# Side-chain substitutions in a minibinder against a nucleotide modification associated domain-containing protein

Target sequence: MKNKDFNNILQDRLSKIELILVEKAKEYATEDRLHNFKIAGLINNMTISEALWGMATKHLVSIIDMVYGTIPKTEAMVDEKIGDMINYLILLEAVFLEELMKD

Starting design, a 90-residue minibinder: SSERLRLSKEEVKEFAESSFKIREAAGIEKGGEGSPEERDRKFKEELKKFTGGEDVSMEADLAMLIIDNYDSAEEAAEDILRKLEELEEN

Modelled complex:
């Protein structure tokens, strides 16, 4: 893969992350950006990070299955599953940073 | 952080109600048959109809958690709001 082609993939991904985590998040606006994972933690009697990871894991399994060829790769599936996992990891980083600021 | 973490009672009730409406439209049951991926696919397909085809994967994941742990929207809202209230008082 040429450096130019990789850079285009990277820029496209960065734009999608901003669209989902910043622009579309305004439509679901609450005072707490992590509210979904707080609800998930309450339902399962878990910490926010435990609940978030549990919600993310099924997307990770789909990525693993594509790597080993147990399911086919399509552009749509790669975009959805890679995008979901990246977005969950960014939110998990936010959870960890919030926890560190309280310590 | 001194940020308040209180969720709106109306937001919790509306989300729970929407989750159960979408479950019914998708034809899936609590702990129902089929693979977890097939259940997710059916739920996301119906949820996209409510959102005009937008990417709602994180909302779908929370909604699936709600419909798998509760029998009704009323039960879900009541339990979640009670737990939120207990957390805020401690």
């Amino acid at each position: 893969m040429k450096n130019k082609d990789f850079n285009n993939i990277l820029q496209d991904r960065l734009s999608k992350i901003e669209l989902i985590l910043v622009e579309k998040a305004k439509e679901y606006a609450t005072e707490d950006r992590l509210h979904n994972f707080k609800i998930a933690g309450l339902i399962n009697n878990m910490t926010i990070s435990e609940a978030l990871w549990g919600m993310a894991t099924k997307h990770l399994v789909s990525i693993i299955d594509m790597v080993y060829g147990t399911i086919p790769k399509t552009e749509a599936m790669v975009d959805e599953k890679i995008g979901d996992m990246i977005n969950y990891l960014i939110l998990l980083e936010a959870v960890f940073l919030e926890e560190l600021m309280k310590d | 952080s001194s940020e308040r973490l209180r969720l709106s009672k109306e937001e919790v009730k509306e989300f729970a109600e929407s989750s159960f409406k979408i479950r019914e439209a998708a034809g899936i049951e609590k702990g129902g048959e089929g693979s977890p991926e097939e259940r997710d696919r059916k739920f996301k397909e119906e949820l996209k109809k409510f959102t005009g085809g937008e990417d709602v994967s994180m909302e779908a994941d929370l909604a699936m958690l709600i419909i798998d742990n509760y029998d009704s929207a009323e039960e879900a809202a009541e339990d979640i709001l009670r737990k939120l209230e207990e957390l805020e008082e401690n």

The site is largely helical. Target Ile39, Ala40, Leu42 and Ile43 form a hydrophobic patch that meets binder Leu7, Leu62, Leu65, Tyr70, Ile80 and Leu84. A more polar region, including target Lys58, His59, Glu80, Asp84 and Tyr88, faces binder helices 2 and 3.

All structures and binding outcomes here are computed predictions, with no affinity measurements behind them. Each step is compared with the working design, the best one so far.

## Step 1: p.Leu7Tyr + p.Asp40Asn + p.Glu54Ile + p.Asp61Gly

Predicted affinity falls sharply, and the starting design is kept. No reliable binding pose emerges. Beforehand, binder Asp40 (helix 2) and Asp61 (helix 3) form salt bridges with target Lys58, and Asp61 hydrogen-bonds to target His59 and Tyr88. Removing both charges is a plausible cause, although the loop substitutions at 7 and 54 may contribute.

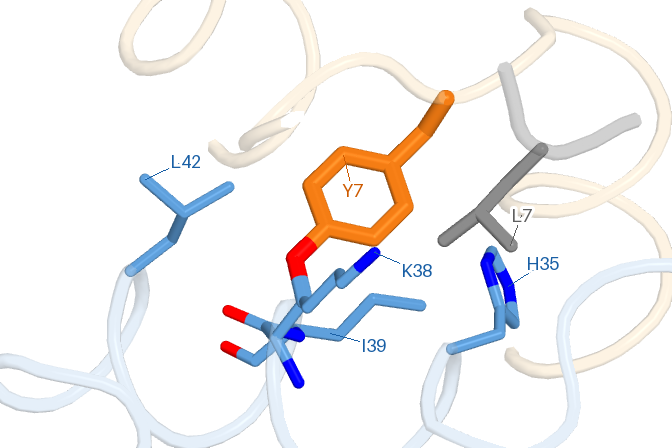
Binder p.Leu7Tyr near target His35, Lys38, Ile39 and Leu42, with the old side chain gray, the new one orange and target residues blue. Each close-up shows one of several predicted models, with close polar atoms joined by dashes; the text follows the consensus of the predictions, so the two can differ.

## Step 2: p.Tyr70Phe + p.Leu84Phe

The pair is predicted to be tolerated, with no gain, and is not adopted. Binder position 70, in a loop, still lies against target Ile43, and position 84, in helix 4, against target Leu42. Both contacts are hydrophobic, which may explain why phenylalanine serves.

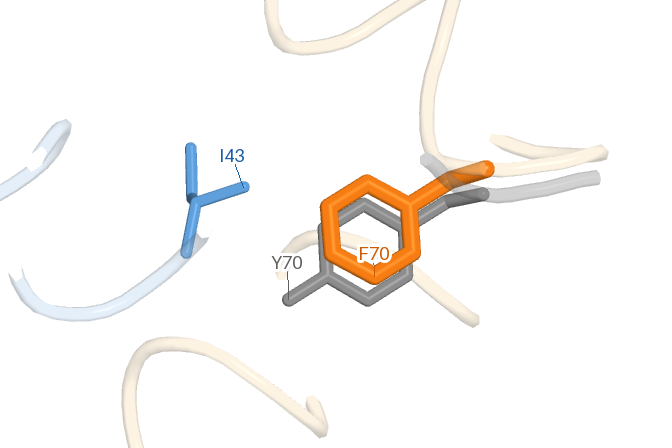
Binder p.Tyr70Phe beside target Ile43.

## Step 3: p.Glu54Arg + p.Ser57Met + p.Ile80Phe + p.Leu84Trp

This variant is expected to be a much weaker binder and is dropped. Its placement on the target is uncertain. Methionine cannot reproduce the side-chain hydrogen bond from binder Ser57 (helix 3) to target Asp84, and the larger rings in helix 4 may crowd target Ile39, Leu42 and Ile43. These effects cannot be separated from the charge reversal at binder position 54.

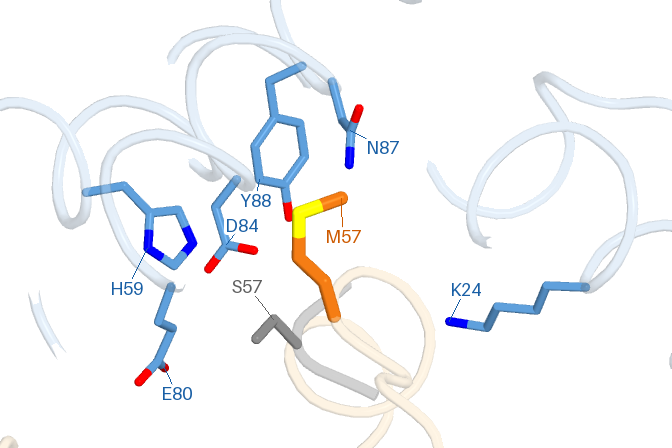
Binder p.Ser57Met near target His59, Asp84, Asn87 and Tyr88.

## Step 4: p.Glu37Val + p.Asp40Gln + p.Asp55Arg + p.Tyr70Phe

These substitutions are predicted to weaken binding and are set aside. The complex cannot be modelled with confidence. The binder loses three acidic side chains, including the Asp40 that pairs with target Lys58, while arginine adds bulk where loop residue Asp55 touches target Ile20. Those changes seem likelier causes than Phe70, which is part of the tolerated pair in step 2.

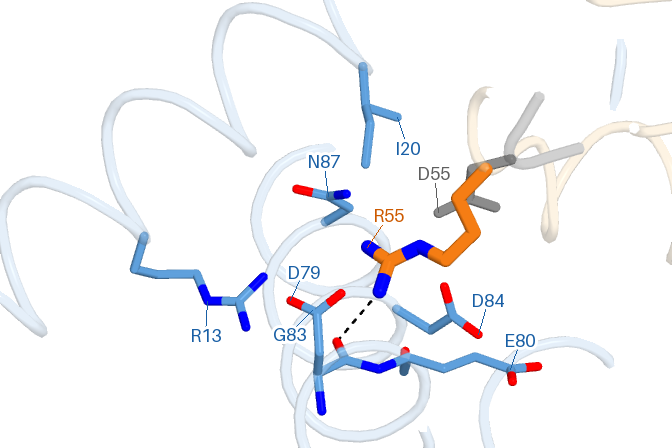
Binder p.Asp55Arg near target Arg13, Ile20, Glu80 and Asp84.

## Step 5: p.Leu5Ile

Predicted affinity is essentially unchanged, so the working design stands. In the binder's N-terminal loop, isoleucine rests against target Lys38 just as leucine does. The lysine's aliphatic stem appears to accept either isomer.

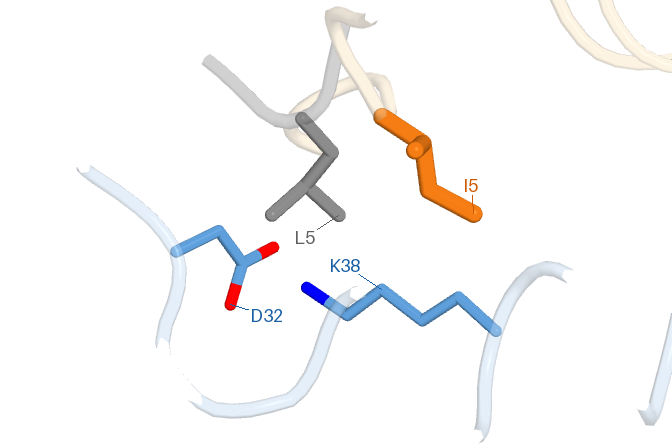
Binder p.Leu5Ile with target Asp32 and Lys38.

## Step 6: p.Leu5Met + p.Glu54Met + p.Leu62Trp + p.Lys83Glu

The combination is predicted to be highly damaging and is discarded. No dependable pose is found. Binder Leu62 (helix 3) normally fits against target Asn36, Ile39 and Ala40, where tryptophan may be too large. Glutamate also cannot donate the hydrogen bond that binder Lys83 (helix 4) makes to the backbone of target Leu42. The two loop methionines remain possible contributors.

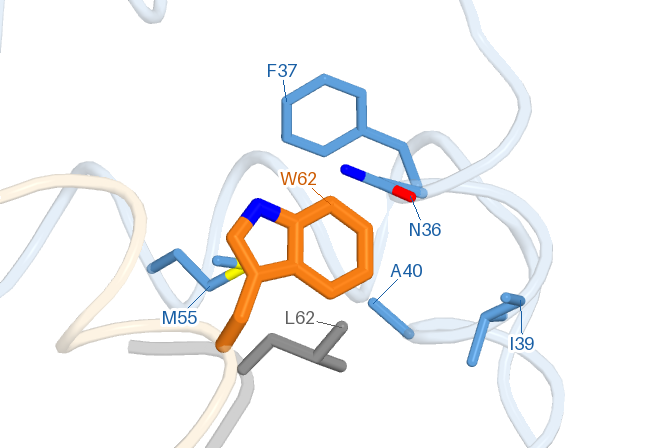
Binder p.Leu62Trp among target Asn36, Phe37, Ile39, Ala40 and Met55.

## Step 7: p.Arg6Asp

The charge reversal is predicted to be neutral and is not retained. Neither side chain at this binder loop position holds a steady contact with the target. Elsewhere, binder Asp61 stops packing against target Lys58, at no evident cost.

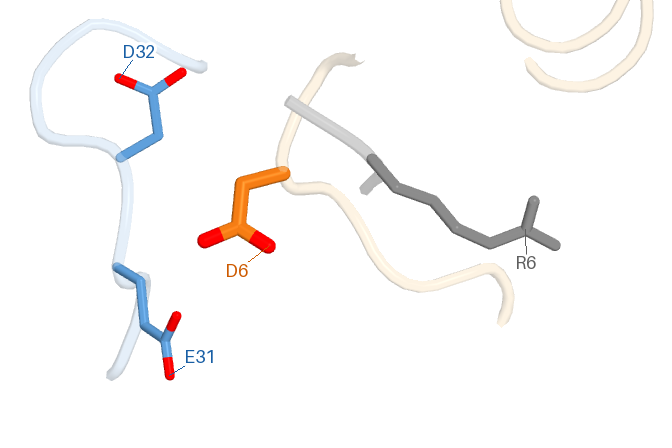
Binder p.Arg6Asp near target Glu31 and Asp32.

## Step 8: p.Leu5Ile + p.Leu47His

Binding is expected to stay about the same, and the working design is unchanged. Binder Ile5 leaves target Lys38 and only grazes target Asp32, while position 47 in helix 2 has no stable target contact before or after. Binder Asp55 loses target Ile20, and binder Lys44 approaches the like-charged target Lys58, apparently without consequence.

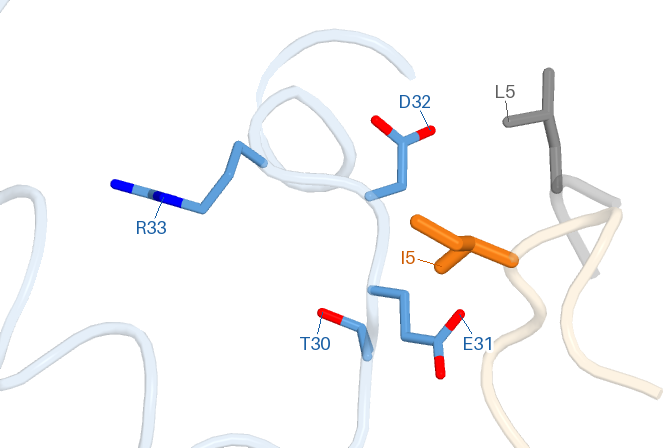
Binder p.Leu5Ile near target Thr30, Glu31, Asp32 and Arg33, with the old binder overlaid on the new pose.

## Step 9: p.Phe15Leu + p.Met58Glu

Predicted affinity rises, and this variant becomes the working design. Binder Met58, in helix 3, lies against target Tyr88 and Leu91. Glutamate instead forms a salt bridge with target Arg33, hydrogen-bonds to Asn36 and packs against Phe37. Its carboxylate suits the polar partners, while its methylene groups can meet the ring. This is an attractive explanation, but binder Leu15 (helix 1) also gains a faint contact with target Ile39, so the credit cannot be divided.

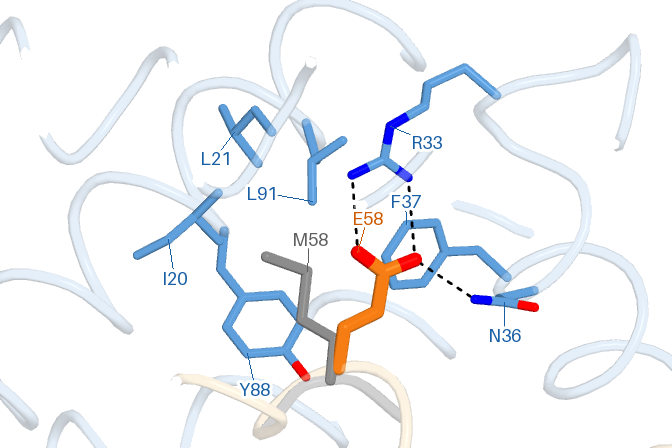
Binder p.Met58Glu among target Arg33, Asn36, Phe37, Tyr88 and Leu91.

## Step 10: p.Glu58Met + p.Leu62Gln

The result is a far poorer predicted binder, so Glu58 and Leu62 stay. Binder Met58 gives up target Arg33, Asn36 and Phe37 for Asn87, Tyr88 and Leu91. Binder Gln62 keeps target Asn36 but loses Ile39 and Ala40, consistent with a polar amide being ill suited to that hydrophobic surface. Binder Asp61 also loses its packing with target Met55.

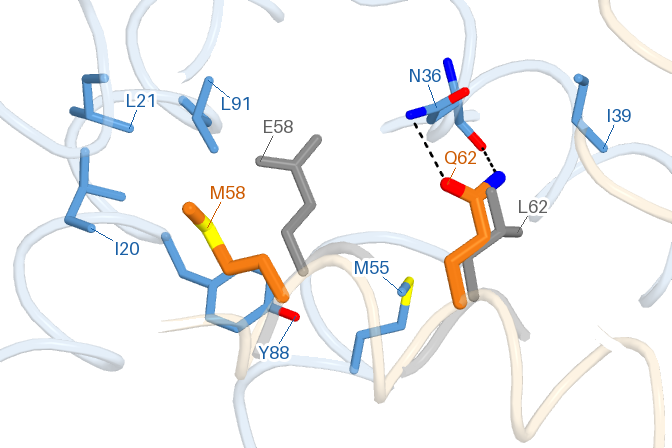
Binder p.Glu58Met and p.Leu62Gln near target Asn36, Ile39, Met55, Tyr88 and Leu91.

## Step 11: p.Ile67Ala

This substitution is predicted to weaken binding and is not kept. Binder position 67, in helix 3, has no steady target contact in either form. Binder Ile80 loses target Ile39 and binder Leu5 gains target His35 and Lys38, but these shifts do not clearly explain the result. The smaller side chain may loosen the binder's own packing.

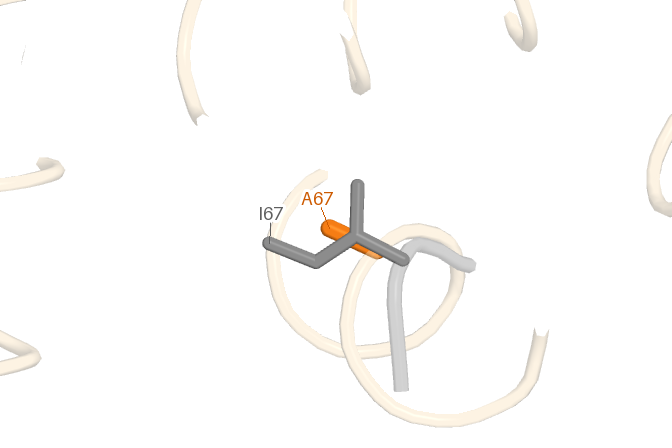
Binder p.Ile67Ala, with no target residue close enough to be drawn.

## Step 12: p.Val12Ile + p.Asp61Leu

Predicted affinity falls steeply, and the pair is rejected. The binder no longer takes up a reliable pose. Leucine can replace neither the salt bridge from binder Asp61 to target Lys58 nor its hydrogen bonds to target His59 and Tyr88. Binder Val12 (helix 1) only brushes target Ile39, so position 61 is the likelier cause, in line with step 1.

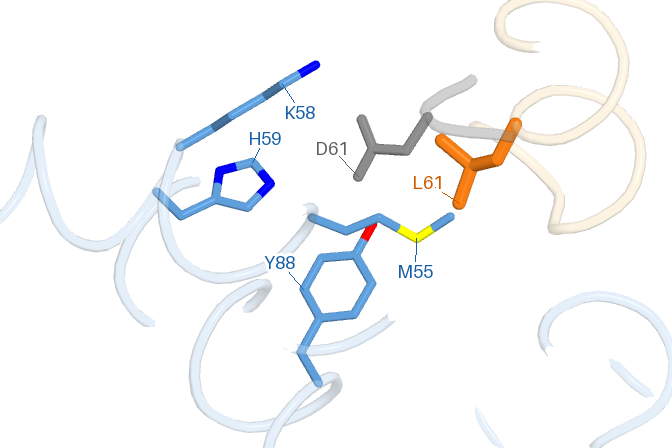
Binder p.Asp61Leu facing target Met55, Lys58, His59 and Tyr88.

## Step 13: p.Ala63Leu

The substitution is predicted to strengthen binding and joins the working design. Binder position 63, in helix 3, makes no steady contact with the target before or after. Elsewhere, binder Leu5 gains target Lys38 and Ile39, while binder Ile80 loses target Ile39 and binder Lys83 loses its hydrogen bond to the target Leu42 backbone. These mixed changes leave the gain unexplained. Leucine may fill space within the binder and steady the helix that carries Glu58, Asp61 and Leu62.

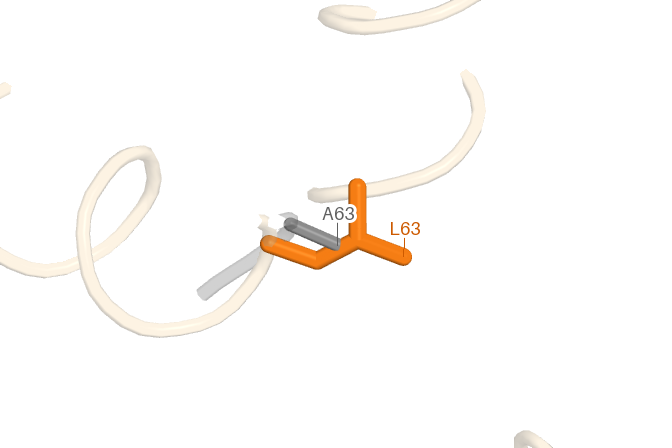
Binder p.Ala63Leu, with no target residue near enough to appear.

## Step 14: p.Glu54Asp + p.Asp55Gly + p.Glu58Phe + p.Met64Leu

This variant is expected to be a much weaker binder and is not carried forward. Binder Phe58 packs against target Leu21, Phe37, Tyr88 and Leu91 but forfeits the polar bonds to Arg33 and Asn36. Binder Gly55 loses target Ile20, and the salt bridges from binder Asp40 to target Lys81 and from binder Lys44 to target Asp84 disappear. Binder positions 54 and 64 remain marginal contacts. The added hydrophobic packing apparently cannot offset the losses.

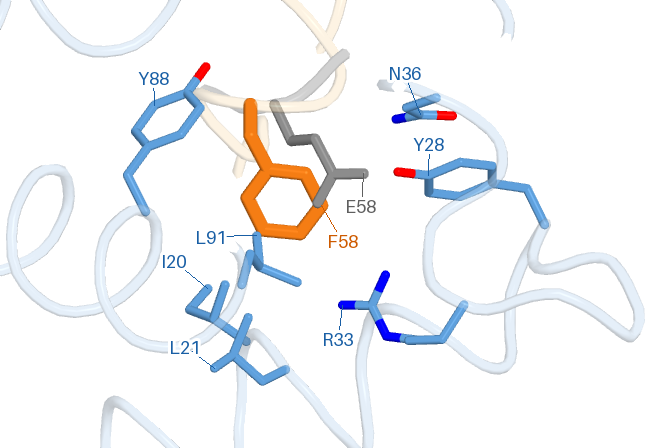
Binder p.Glu58Phe among target Leu21, Arg33, Asn36, Tyr88 and Leu91.

## Step 15: p.Glu58Asp + p.Leu62Tyr

The pair is predicted to be severely damaging, and the working design is retained. Binder Asp58 keeps the charge but touches only target Tyr88, suggesting that it is too short to reach Arg33. The bulkier binder Tyr62 keeps target Asn36 and Ile39 but loses Ala40. The salt bridge from binder Asp40 to target Lys81 is also lost. Either substitution could be responsible.

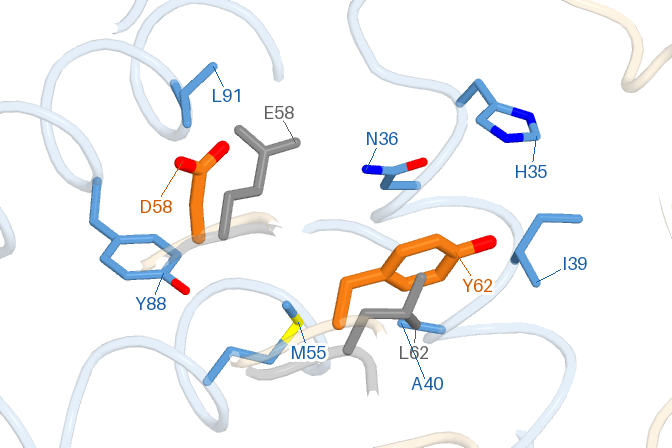
Binder p.Glu58Asp and p.Leu62Tyr near target Asn36, Ile39, Ala40 and Tyr88.

## Step 16: p.Asp55Ser

Predicted affinity falls, so Asp55 stays. Serine in this binder loop loses target Ile20, and relief from the like charge of target Asp84 does not compensate. Binder Val56 gains target Lys24 and Tyr28, while binder Asp40 loses its salt bridge to target Lys81. Because the Ile20 contact vanishes harmlessly in step 8, the cost may lie in this wider rearrangement.

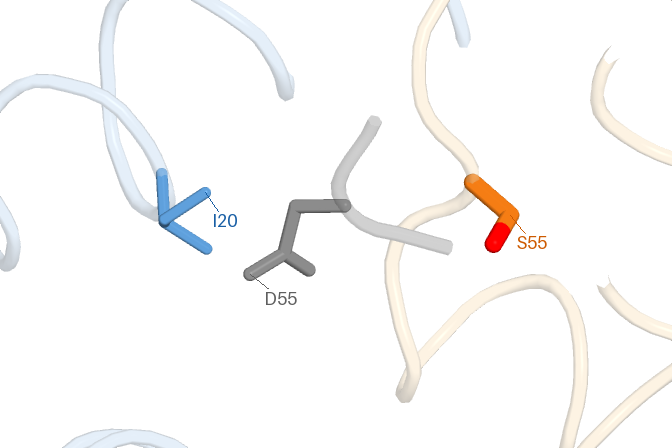
Binder p.Asp55Ser beside target Ile20.

## Step 17: p.Leu5Ile + p.Arg6Asp + p.Glu17Ile + p.Leu65Val

The combination is predicted to be advantageous and becomes the working design. Binder Val65, in helix 3, keeps target Ala40 and Ile43 and trades the polar Asn44 for Met55, a better chemical match. Binder Ile5 keeps target Lys38, Ile39 and Leu42, Asp6 only grazes target His35, and Ile17 (helix 1) has no steady target contact. Ile5 and Asp6 are individually neutral on the starting design, which points tentatively to Val65 or Ile17, but neither is tested alone.

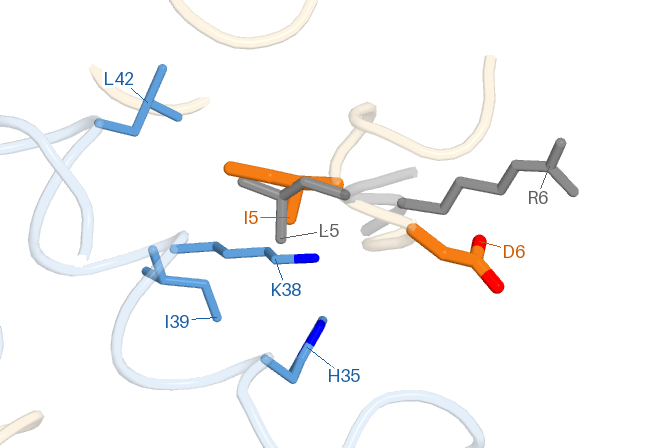
Binder p.Leu5Ile and p.Arg6Asp near target His35, Lys38, Ile39 and Leu42.

## Final design

The best design overall carries p.Leu5Ile + p.Arg6Asp + p.Phe15Leu + p.Glu17Ile + p.Met58Glu + p.Ala63Leu + p.Leu65Val. It is a far better predicted binder than the starting design, and its interface is modelled with confidence.

Final sequence: SSERIDLSKEEVKELAISSFKIREAAGIEKGGEGSPEERDRKFKEELKKFTGGEDVSEEADLLMVIIDNYDSAEEAAEDILRKLEELEEN

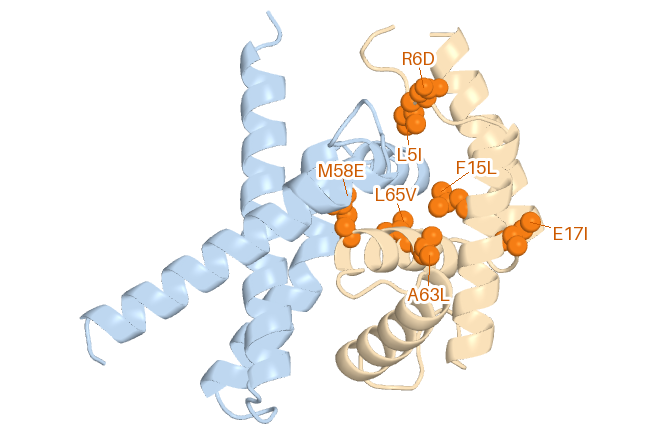
The final complex, with the target pale blue, the binder pale orange and side chains that differ from the start as orange spheres.

## What the predictions favor at this site

The predictions favor a binder whose helix 3 spans both polar and hydrophobic surfaces. Its polar contacts come from Glu58, reaching target Arg33 and Asn36; Asp61, engaging target Lys58, His59 and Tyr88; and Ser57, bonding to target Asp84. From helix 2, binder Asp40 pairs with target Lys58 and Lys81, and binder Lys44 with target Glu80 and Asp84. Aspartate is preferred to serine at binder position 55.

The target patch of Ile39, Ala40, Leu42 and Ile43 suits aliphatic side chains, notably binder Leu62 and Val65, supported by Ile5, Leu7, Ile66, Ile80 and Leu84. Phenylalanine is tolerated at binder positions 70 and 84. Away from direct contact, binder Leu63 and Ile67 are each favored over alanine, possibly through internal packing.

Changes to avoid include removing the acid at binder position 40 or 61, shortening or neutralizing Glu58, and placing a polar or aromatic side chain at binder position 62. All of these occur only alongside other substitutions, so their individual costs to predicted binding remain inferences.